# Remodelling a minibinder against a p300-like histone acetyltransferase

## The target and its site

The target was a p300-like histone acetyltransferase from Grapholitini, a group of moths; the sequence modelled may be a single domain of it. Proteins of the p300 family acetylate lysines on histones and other proteins.

Target sequence: MDAAQENADIRPANVEENELAMRERAERVQHAISCWDAGCSQPFCLKITVLKNHFAICQQRTNCRQCKLLYKFFGYHTERCTDDKCQVRFCLCIKKKLALKQTLAYKRHPAVDLLLKTISTDRLNYFGGAQDRSEYAVKVENYIYERAFTQSEYYRLLAVKMWEIEMDIDEREDERFGYYWDHRDVESKACQTDDVLIIAPEDN

The site of interest was largely helical. Pro110, Ala111, Leu114, Leu158, Ala159, Val160, Met162 and Trp163 gave it a nonpolar character, with Tyr155 adding an aromatic ring. Around these lay basic residues, among them Lys107, Lys117, Arg123 and Arg156, and the acidic Glu166. A binder therefore had to offer both greasy surface and well-placed charge.

The binder was a minibinder of 70 residues.

Starting design: PTIEQLRELFRRAGIREVSPEDEAAMRRLVGSTDEDERSEALYLLAPAIFRNSFDAEEAGELVRQLLDLA

Predicted complex (target, then binder):
């Protein structure tokens, strides 16, 4: 058996070809992400321009197919870029988002649980049942994650949301008791209220 | 501090103004060495701390501490 032929069969030629193709693609993508010419006919420039315009206004970047594609194109640049003042559009915010993803890798599930615990103070079930609360908590956490680019932003937005949930629960409870207070506080009107004085929280 | 005391602090903190004594009590509770007490205090008081005397960075730091306990 030819030893050289046996050794040549071991070499992963498709892997080397894929790496070269990826490198050539990265070079063309690098041009397109840095290109300022709106009429440029270079490969990827039209596609990247469409993705950039979409990315600029998208509210669900990490769950959007087009934005995921933009993240892939910019990944070739942002993985190697160490310039803190990089002029490539979105480079800095993508770097921040990628760093945030790593930092929050094990924090997002506990954050959802924290939101669920906050909602659990809703004794009157104004947020609905267990399924509805879970879906709400997941949706809200994802919205917060989409808007944040730093840990500080993520934690701050969570804190504000927890406050909003508590206030919403309190407001709904006050509406139950506010019927009583509104009838008492109506100025010269002697409002008659059925059952207002007997309405009490069941879980006193 | 008991859970009832925490809930009473939360109700007062839900009002626009918090006395210096209540703010000091809230800060002491969120700094407690008792992990269960600290966790419950952070859970109940973080919105009030944000609204009444803590800036958003301080409130976020308190949330960070709660998530680190998870």

Every structure and every outcome below was computed from a modelled interface, not measured at the bench. The starting design could not be placed on the target with confidence, so its contacts were unknown. Each design was compared with the best design so far, and its replacements were kept only if it ranked higher.

## Arg64→Ala

Arg64 lay on helix 4 of the binder, and no reliable contact could be assigned to it. Its replacement by alanine removed a long, positively charged side chain. The design was a poorer predicted binder, and the starting design was retained. Ala64 could not be placed reliably either, so the contacts do not explain the drop.

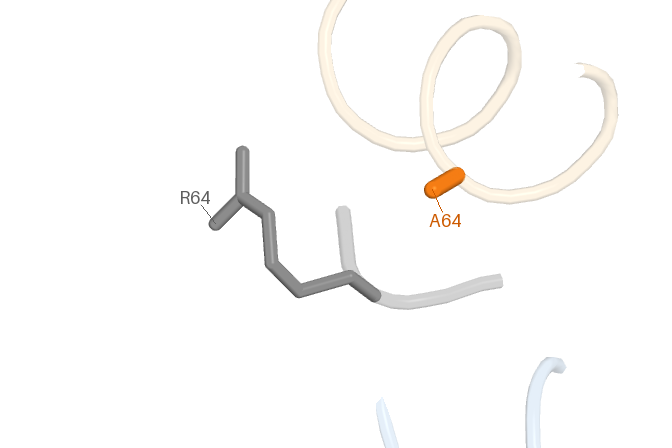
Close-up of Arg64→Ala, with the old side chain in gray and the new one in orange; no target residue, which would be blue, is close enough to be drawn. Each close-up shows one of several predicted models, with close polar atoms joined by dashes; only those that persist from model to model count as bonds in the text.

## Arg64→Ala/Leu66→Phe

The alanine at position 64 was tried again, now with Leu66→Phe, which put a larger aromatic side chain on the same helix. Neither original residue had a dependable modelled contact. The pair scored below the starting design, which remained the reference. With no trustworthy pose before or after, the effect of Phe66 could not be judged.

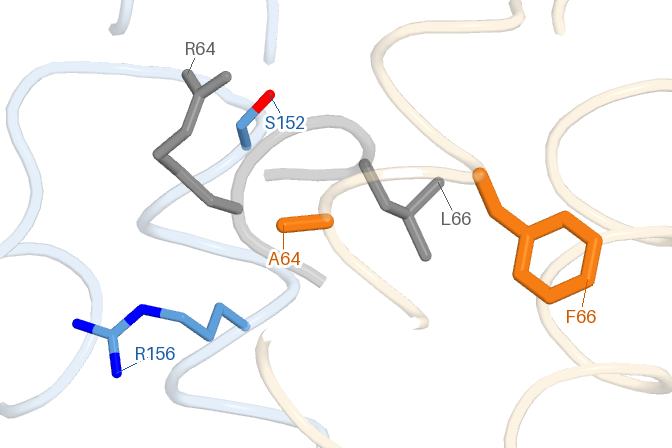
Close-up of Arg64→Ala/Leu66→Phe, with Ser152 and Arg156 of the target drawn.

## Arg51→Leu

Arg51 sat on helix 3, again without an assignable contact. Leucine replaced its charge with a compact nonpolar side chain. Predicted binding was far stronger, and Leu51 was carried forward. The new side chain lay against Trp163 of the target, a contact between nonpolar groups that probably helped to settle the modelled pose.

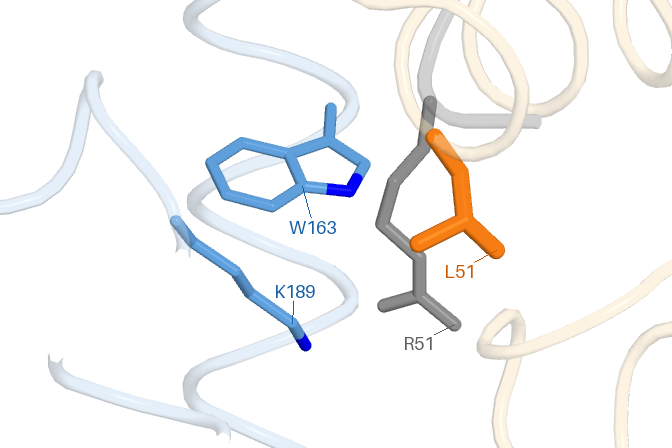
Close-up of Arg51→Leu, with Trp163 and Lys189 of the target drawn.

## Val63→His

In the best design so far, Val63 on helix 4 rested against Leu158 and Ala159 of the target. Histidine is larger and more polar. The replacement was predicted to weaken binding greatly, and valine was kept. The model no longer gave a dependable placement for residue 63. A polar ring was probably a poor exchange for valine beside two nonpolar residues.

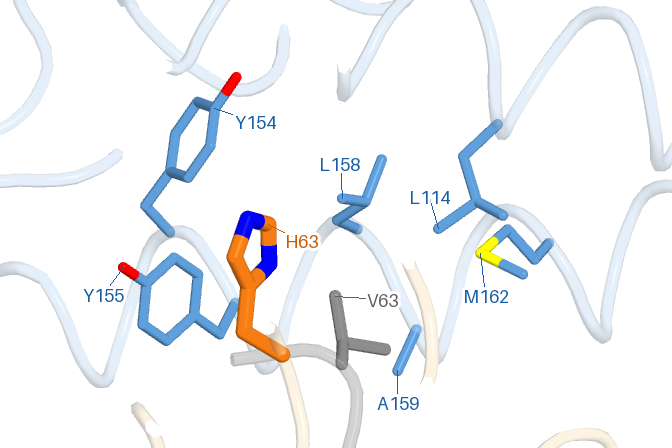
Close-up of Val63→His, with Leu114, Tyr154, Tyr155, Leu158, Ala159 and Met162 of the target drawn.

## Arg16→Leu

Arg16, in a loop of the binder, made no lasting contact with the target. Leucine removed its charge. The design scored below the best so far, and Arg16 stayed. Leu16 made no lasting contact either, while the binder's Tyr43 gained hydrogen bonds to the backbone of Lys117 and Thr118. These gains run against the poorer ranking, which the contacts leave unexplained.

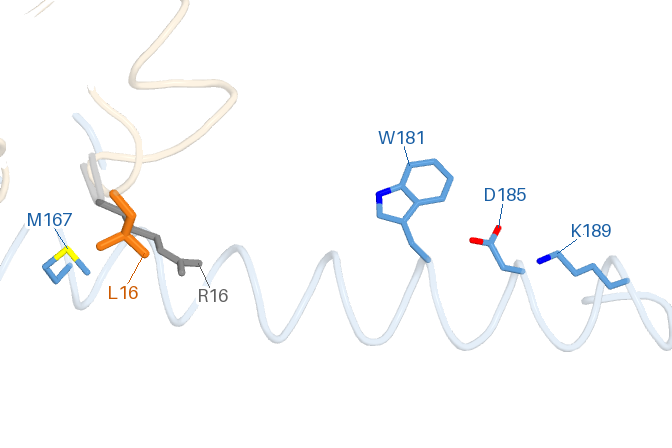
Close-up of Arg16→Leu, with Met167, Trp181, Asp185 and Lys189 of the target drawn.

## Glu40→Ile

Glu40 on helix 3 formed a salt bridge with Lys117 of the target. Isoleucine is nonpolar and cannot form one. The design was a much poorer predicted binder, so Glu40 was retained. Residue 40 could no longer be placed with confidence, and the loss of a charge partner for Lys117 is the likely reason.

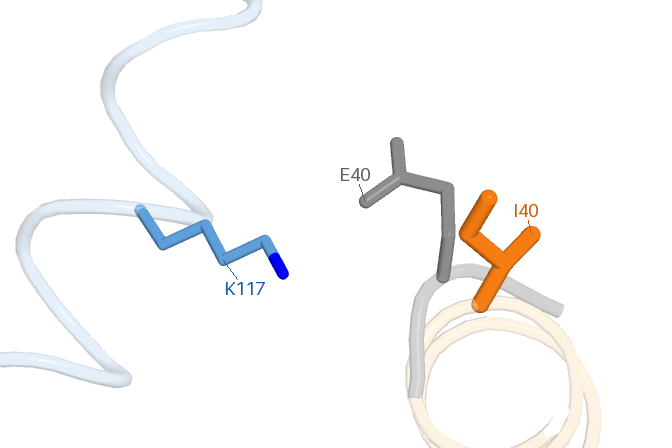
Close-up of Glu40→Ile, with Lys117 of the target drawn.

## Arg11→Leu/Tyr43→Gln/Leu67→Ile

Three replacements were made together. Arg11 on helix 1 lay near Arg123 of the target, a pairing of like charges. Tyr43 on helix 3 covered Leu114, Lys117, Thr118 and Met162, and Leu67 on helix 4 sat against Pro110, Ala111 and Tyr155. The combination scored far below the best design so far, and none of it was kept. All three new residues lacked a reliable placement. Glutamine gave up the aromatic ring of Tyr43, which may have contributed, but the design cannot divide the loss among the three positions.

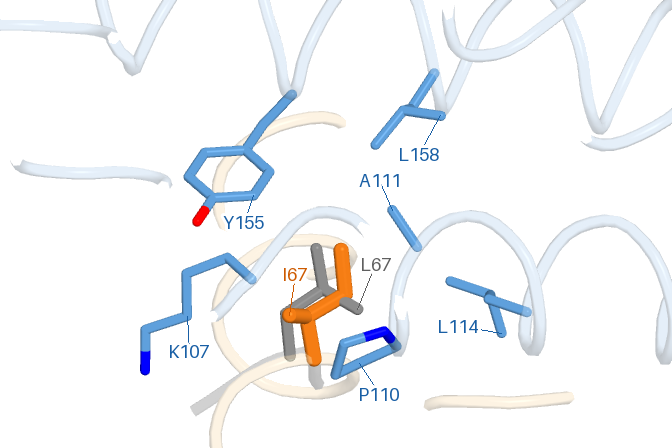
Close-up of Leu67→Ile, with Lys107, Pro110, Ala111, Leu114, Tyr155 and Leu158 of the target drawn.

## Ala70→Gly

Ala70, the last residue of the binder, touched Pro110 of the target. Glycine took away its only side-chain carbon. Predicted binding was essentially unchanged, and the existing design, with Ala70, was kept. The steady contact with Pro110 disappeared, which suggests that it had contributed little.

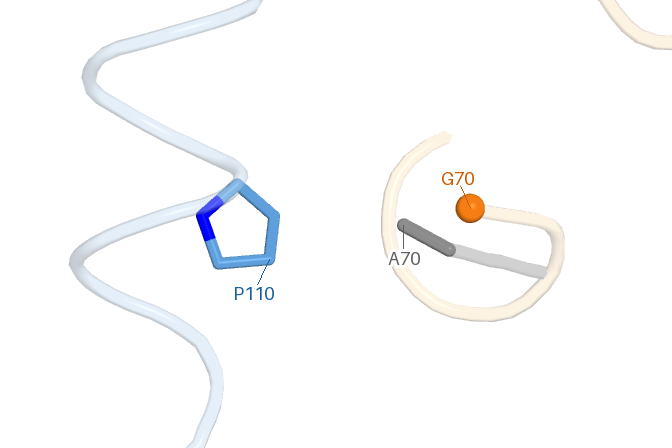
Close-up of Ala70→Gly, with Pro110 of the target drawn.

## Arg7→Thr/Ala70→Ile

Here Arg7→Thr, on helix 1, was combined with a larger nonpolar residue at position 70. Arg7 had been close to Lys117 of the target, like charge facing like charge, and Ala70 again touched Pro110. Predicted binding was far weaker, and both original residues were retained. Neither Thr7 nor Ile70 could be placed with confidence. Relieving the apparent repulsion at position 7 did not rescue the pair, and the contacts do not show which replacement did the harm.

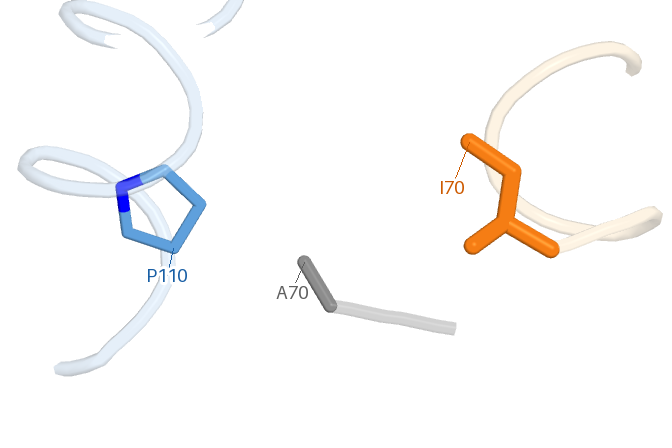
Close-up of Ala70→Ile, with Pro110 of the target drawn.

## Ile15→Thr/Leu51→Arg

Ile15, in a loop, leaned on Glu166 of the target, while Leu51 lay against Trp163. Threonine introduced a polar side chain at position 15, and arginine returned position 51 to its starting identity. The pair was predicted to strengthen binding, and both were carried forward. Thr15 only grazed Glu166, Met167 and Asp170, and Arg51 still covered Trp163. Elsewhere, Pro47 of the binder reached Met162, and Glu57 gained a hydrogen bond to Ser152.

Because Arg51 had been restored, this design differed from the starting one only at position 15. The threonine therefore appears favourable when Arg51 is present, perhaps because a polar side chain is better suited than isoleucine to an acidic neighbourhood.

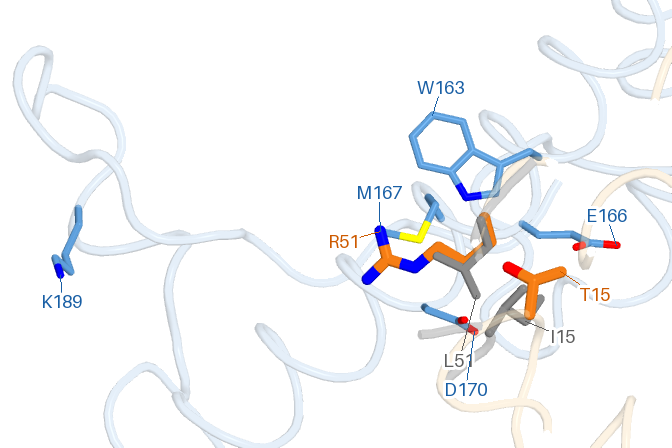
Close-up of Ile15→Thr/Leu51→Arg, with Trp163, Glu166, Met167, Asp170 and Lys189 of the target drawn.

## Ala59→Thr

Ala59 on helix 4 made only a glancing contact with Ala159 of the target. Threonine is bulkier and carries a hydroxyl group. The design was a far poorer predicted binder, and alanine was kept. Thr59 had no dependable placement; the added size may have been hard to accommodate.

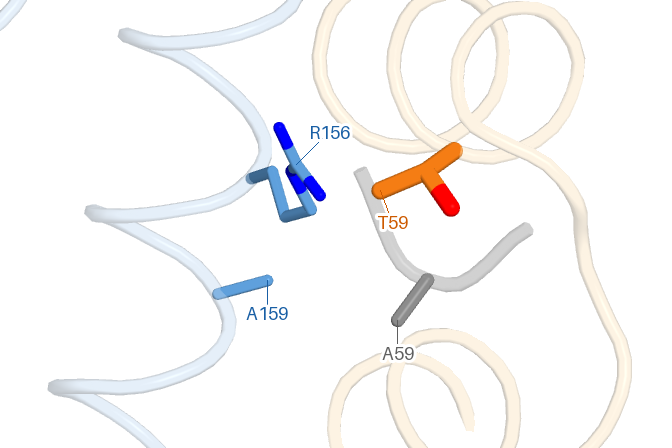
Close-up of Ala59→Thr, with Arg156 and Ala159 of the target drawn.

## Tyr43→Trp/Leu67→Lys

Tyr43 still covered Leu114, Lys117, Thr118 and Met162, and Leu67 still sat against Pro110, Ala111 and Tyr155. Tryptophan kept an aromatic ring at position 43 but enlarged it, whereas lysine brought a positive charge to position 67. Predicted binding was far weaker, and neither replacement was kept. Both positions lost their reliable placement. Lysine's charge may have suited the nonpolar contacts of Leu67 badly, but the contribution of Trp43 was not separated from it.

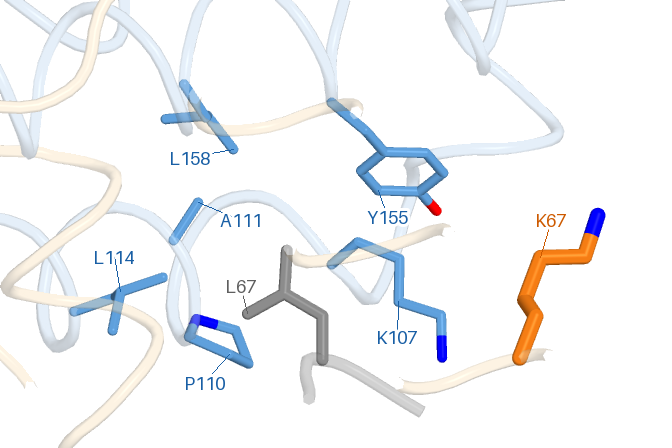
Close-up of Leu67→Lys, with Lys107, Pro110, Ala111, Leu114, Tyr155 and Leu158 of the target drawn.

## Arg16→Phe/Phe50→Asp

Arg16 now brushed Asp174 of the target, and Phe50 on helix 3 rested on Val160 and Trp163. The replacements put an aromatic ring at position 16 and a negative charge at position 50. The pair scored far below the best design so far, which was left unaltered. Neither new residue was confidently placed. Aspartate was probably ill suited to the nonpolar surface under Phe50, although a share of the loss could belong to Phe16.

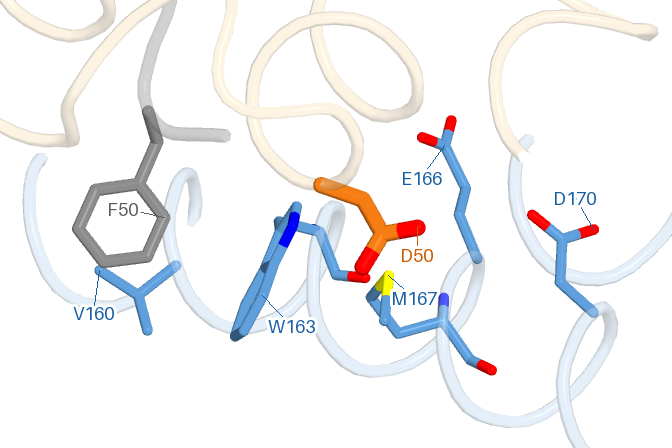
Close-up of Phe50→Asp, with Val160, Trp163, Glu166, Met167 and Asp170 of the target drawn.

## Arg11→Gln

Arg11 remained near the like-charged Arg123 of the target. Glutamine is polar but uncharged. Even so, the replacement was predicted to weaken binding greatly, and Arg11 was kept. Gln11 made only slight contact with Arg123. The binder's Arg16 and Arg51 gained contacts with Asp170, the latter a salt bridge, and Val63 gained Tyr155. Against this, Glu40 lost its salt bridge with Lys117, and Tyr43 and Pro47 both lost Met162. Those losses fit the lower ranking, but why a change at position 11 should cause them is unclear.

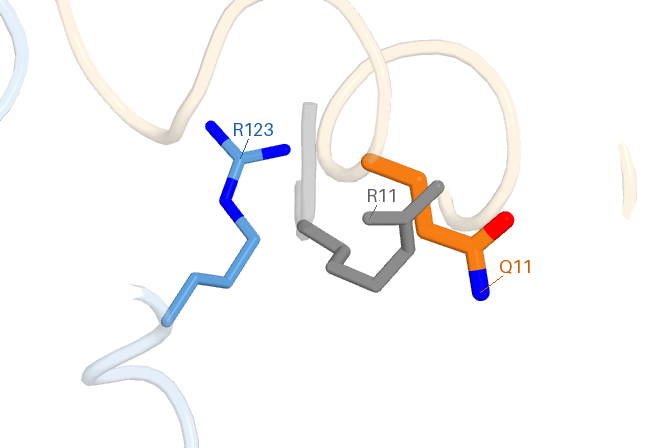
Close-up of Arg11→Gln, with Arg123 of the target drawn.

## Arg11→Asp

Aspartate at the same position reversed the charge that Arg11 had held near Arg123. The design was a much poorer predicted binder, and arginine was again retained. The whole pose shifted, and Asp11 found no steady partner, despite its charge being opposite to that of Arg123. Phe54 gained Val160 and Val63 gained Tyr155, but Glu40 lost its salt bridge with Lys117 and Tyr43 lost Leu114 and Met162. Simple charge matching at position 11 evidently did not predict the outcome.

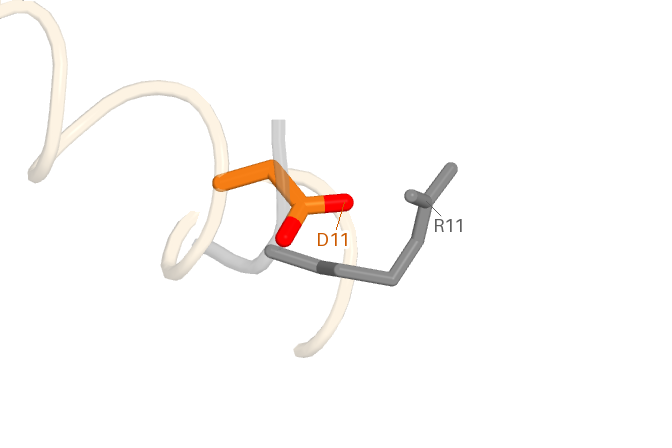
Close-up of Arg11→Asp; no target residue is close enough to be drawn.

## Pro47→Arg/Phe50→Met/Glu57→Asp

Pro47 on helix 3 touched Met162, Trp163 and Glu166 of the target. Phe50 lay on Val160 and Trp163. Glu57 on helix 4 contacted Arg156, with which it formed a salt bridge, and hydrogen-bonded to Ser152. The replacements introduced a positive charge, a flexible nonpolar side chain and a shorter acid. Together they made a better predicted binder, and all three were carried forward.

Arg47 kept its contact with Met162 and formed a salt bridge with Glu166. Met50 covered Ala159 as well as Val160 and Trp163, and Asp57 preserved the salt bridge with Arg156. Tyr43 gained hydrogen bonds to Thr118, while Arg51 lost its contact with Trp163. Opposite charges at Arg47 and Glu166 offer a likely reason for the gain, but the three contributions were not separated.

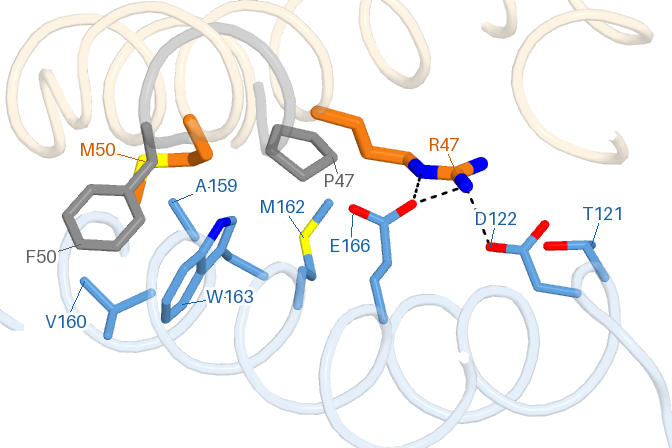
Close-up of Pro47→Arg/Phe50→Met, with Thr121, Asp122, Ala159, Val160, Met162, Trp163 and Glu166 of the target drawn.

## The overall best design

This last design was the best overall, with far stronger predicted binding than the starting design and a confidently modelled interface. It differed from the start at positions 15, 47, 50 and 57.

Final design: PTIEQLRELFRRAGTREVSPEDEAAMRRLVGSTDEDERSEALYLLARAIMRNSFDADEAGELVRQLLDLA

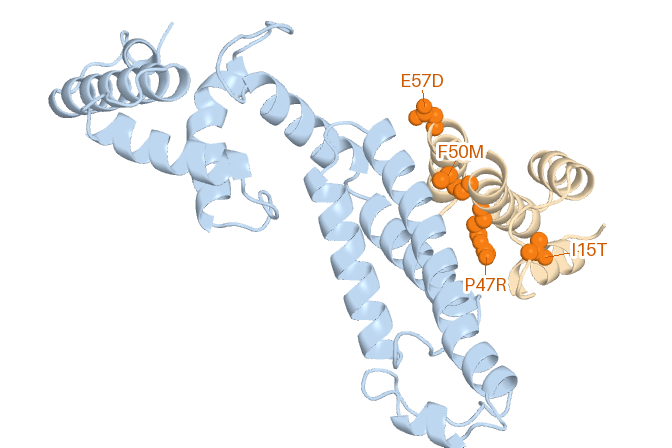
The whole final complex, with the target in pale blue, the binder in pale orange and the side chains that differ from the start as orange spheres.

## What this target wants from a binder

The predictions favor a nonpolar core with charges matched around it. On helix 3, position 50 needs a nonpolar side chain for Val160 and Trp163: phenylalanine and methionine both served, whereas aspartate appeared in a design that fell sharply. On helix 4, valine suits position 63, beside Leu158, and a small residue suits position 59. Leucine at position 67 and tyrosine at position 43 are best kept, since both designs that altered them fared far worse, although they were always changed together.

Charge should answer charge. An acid at position 40 for Lys117 is the best supported case; an acid at position 57 for Arg156 and arginine at position 47 for Glu166 are consistent with it. In the final model Arg51 also paired with Glu166, and Asp68 with Lys107, though position 68 was never varied. Position 51 accepted leucine or arginine, depending on the design around it, and threonine at position 15 looked favourable beside Arg51.

What to avoid is polarity or charge against the nonpolar patch, added bulk at position 59, and the loss of the acid at position 40. Arg11 should also stay: every design that replaced it fell far behind, twice through that change alone, despite its closeness to Arg123. Arg16 is likewise better left in place, for reasons the contacts do not reveal. Position 70 is more forgiving, at least of glycine.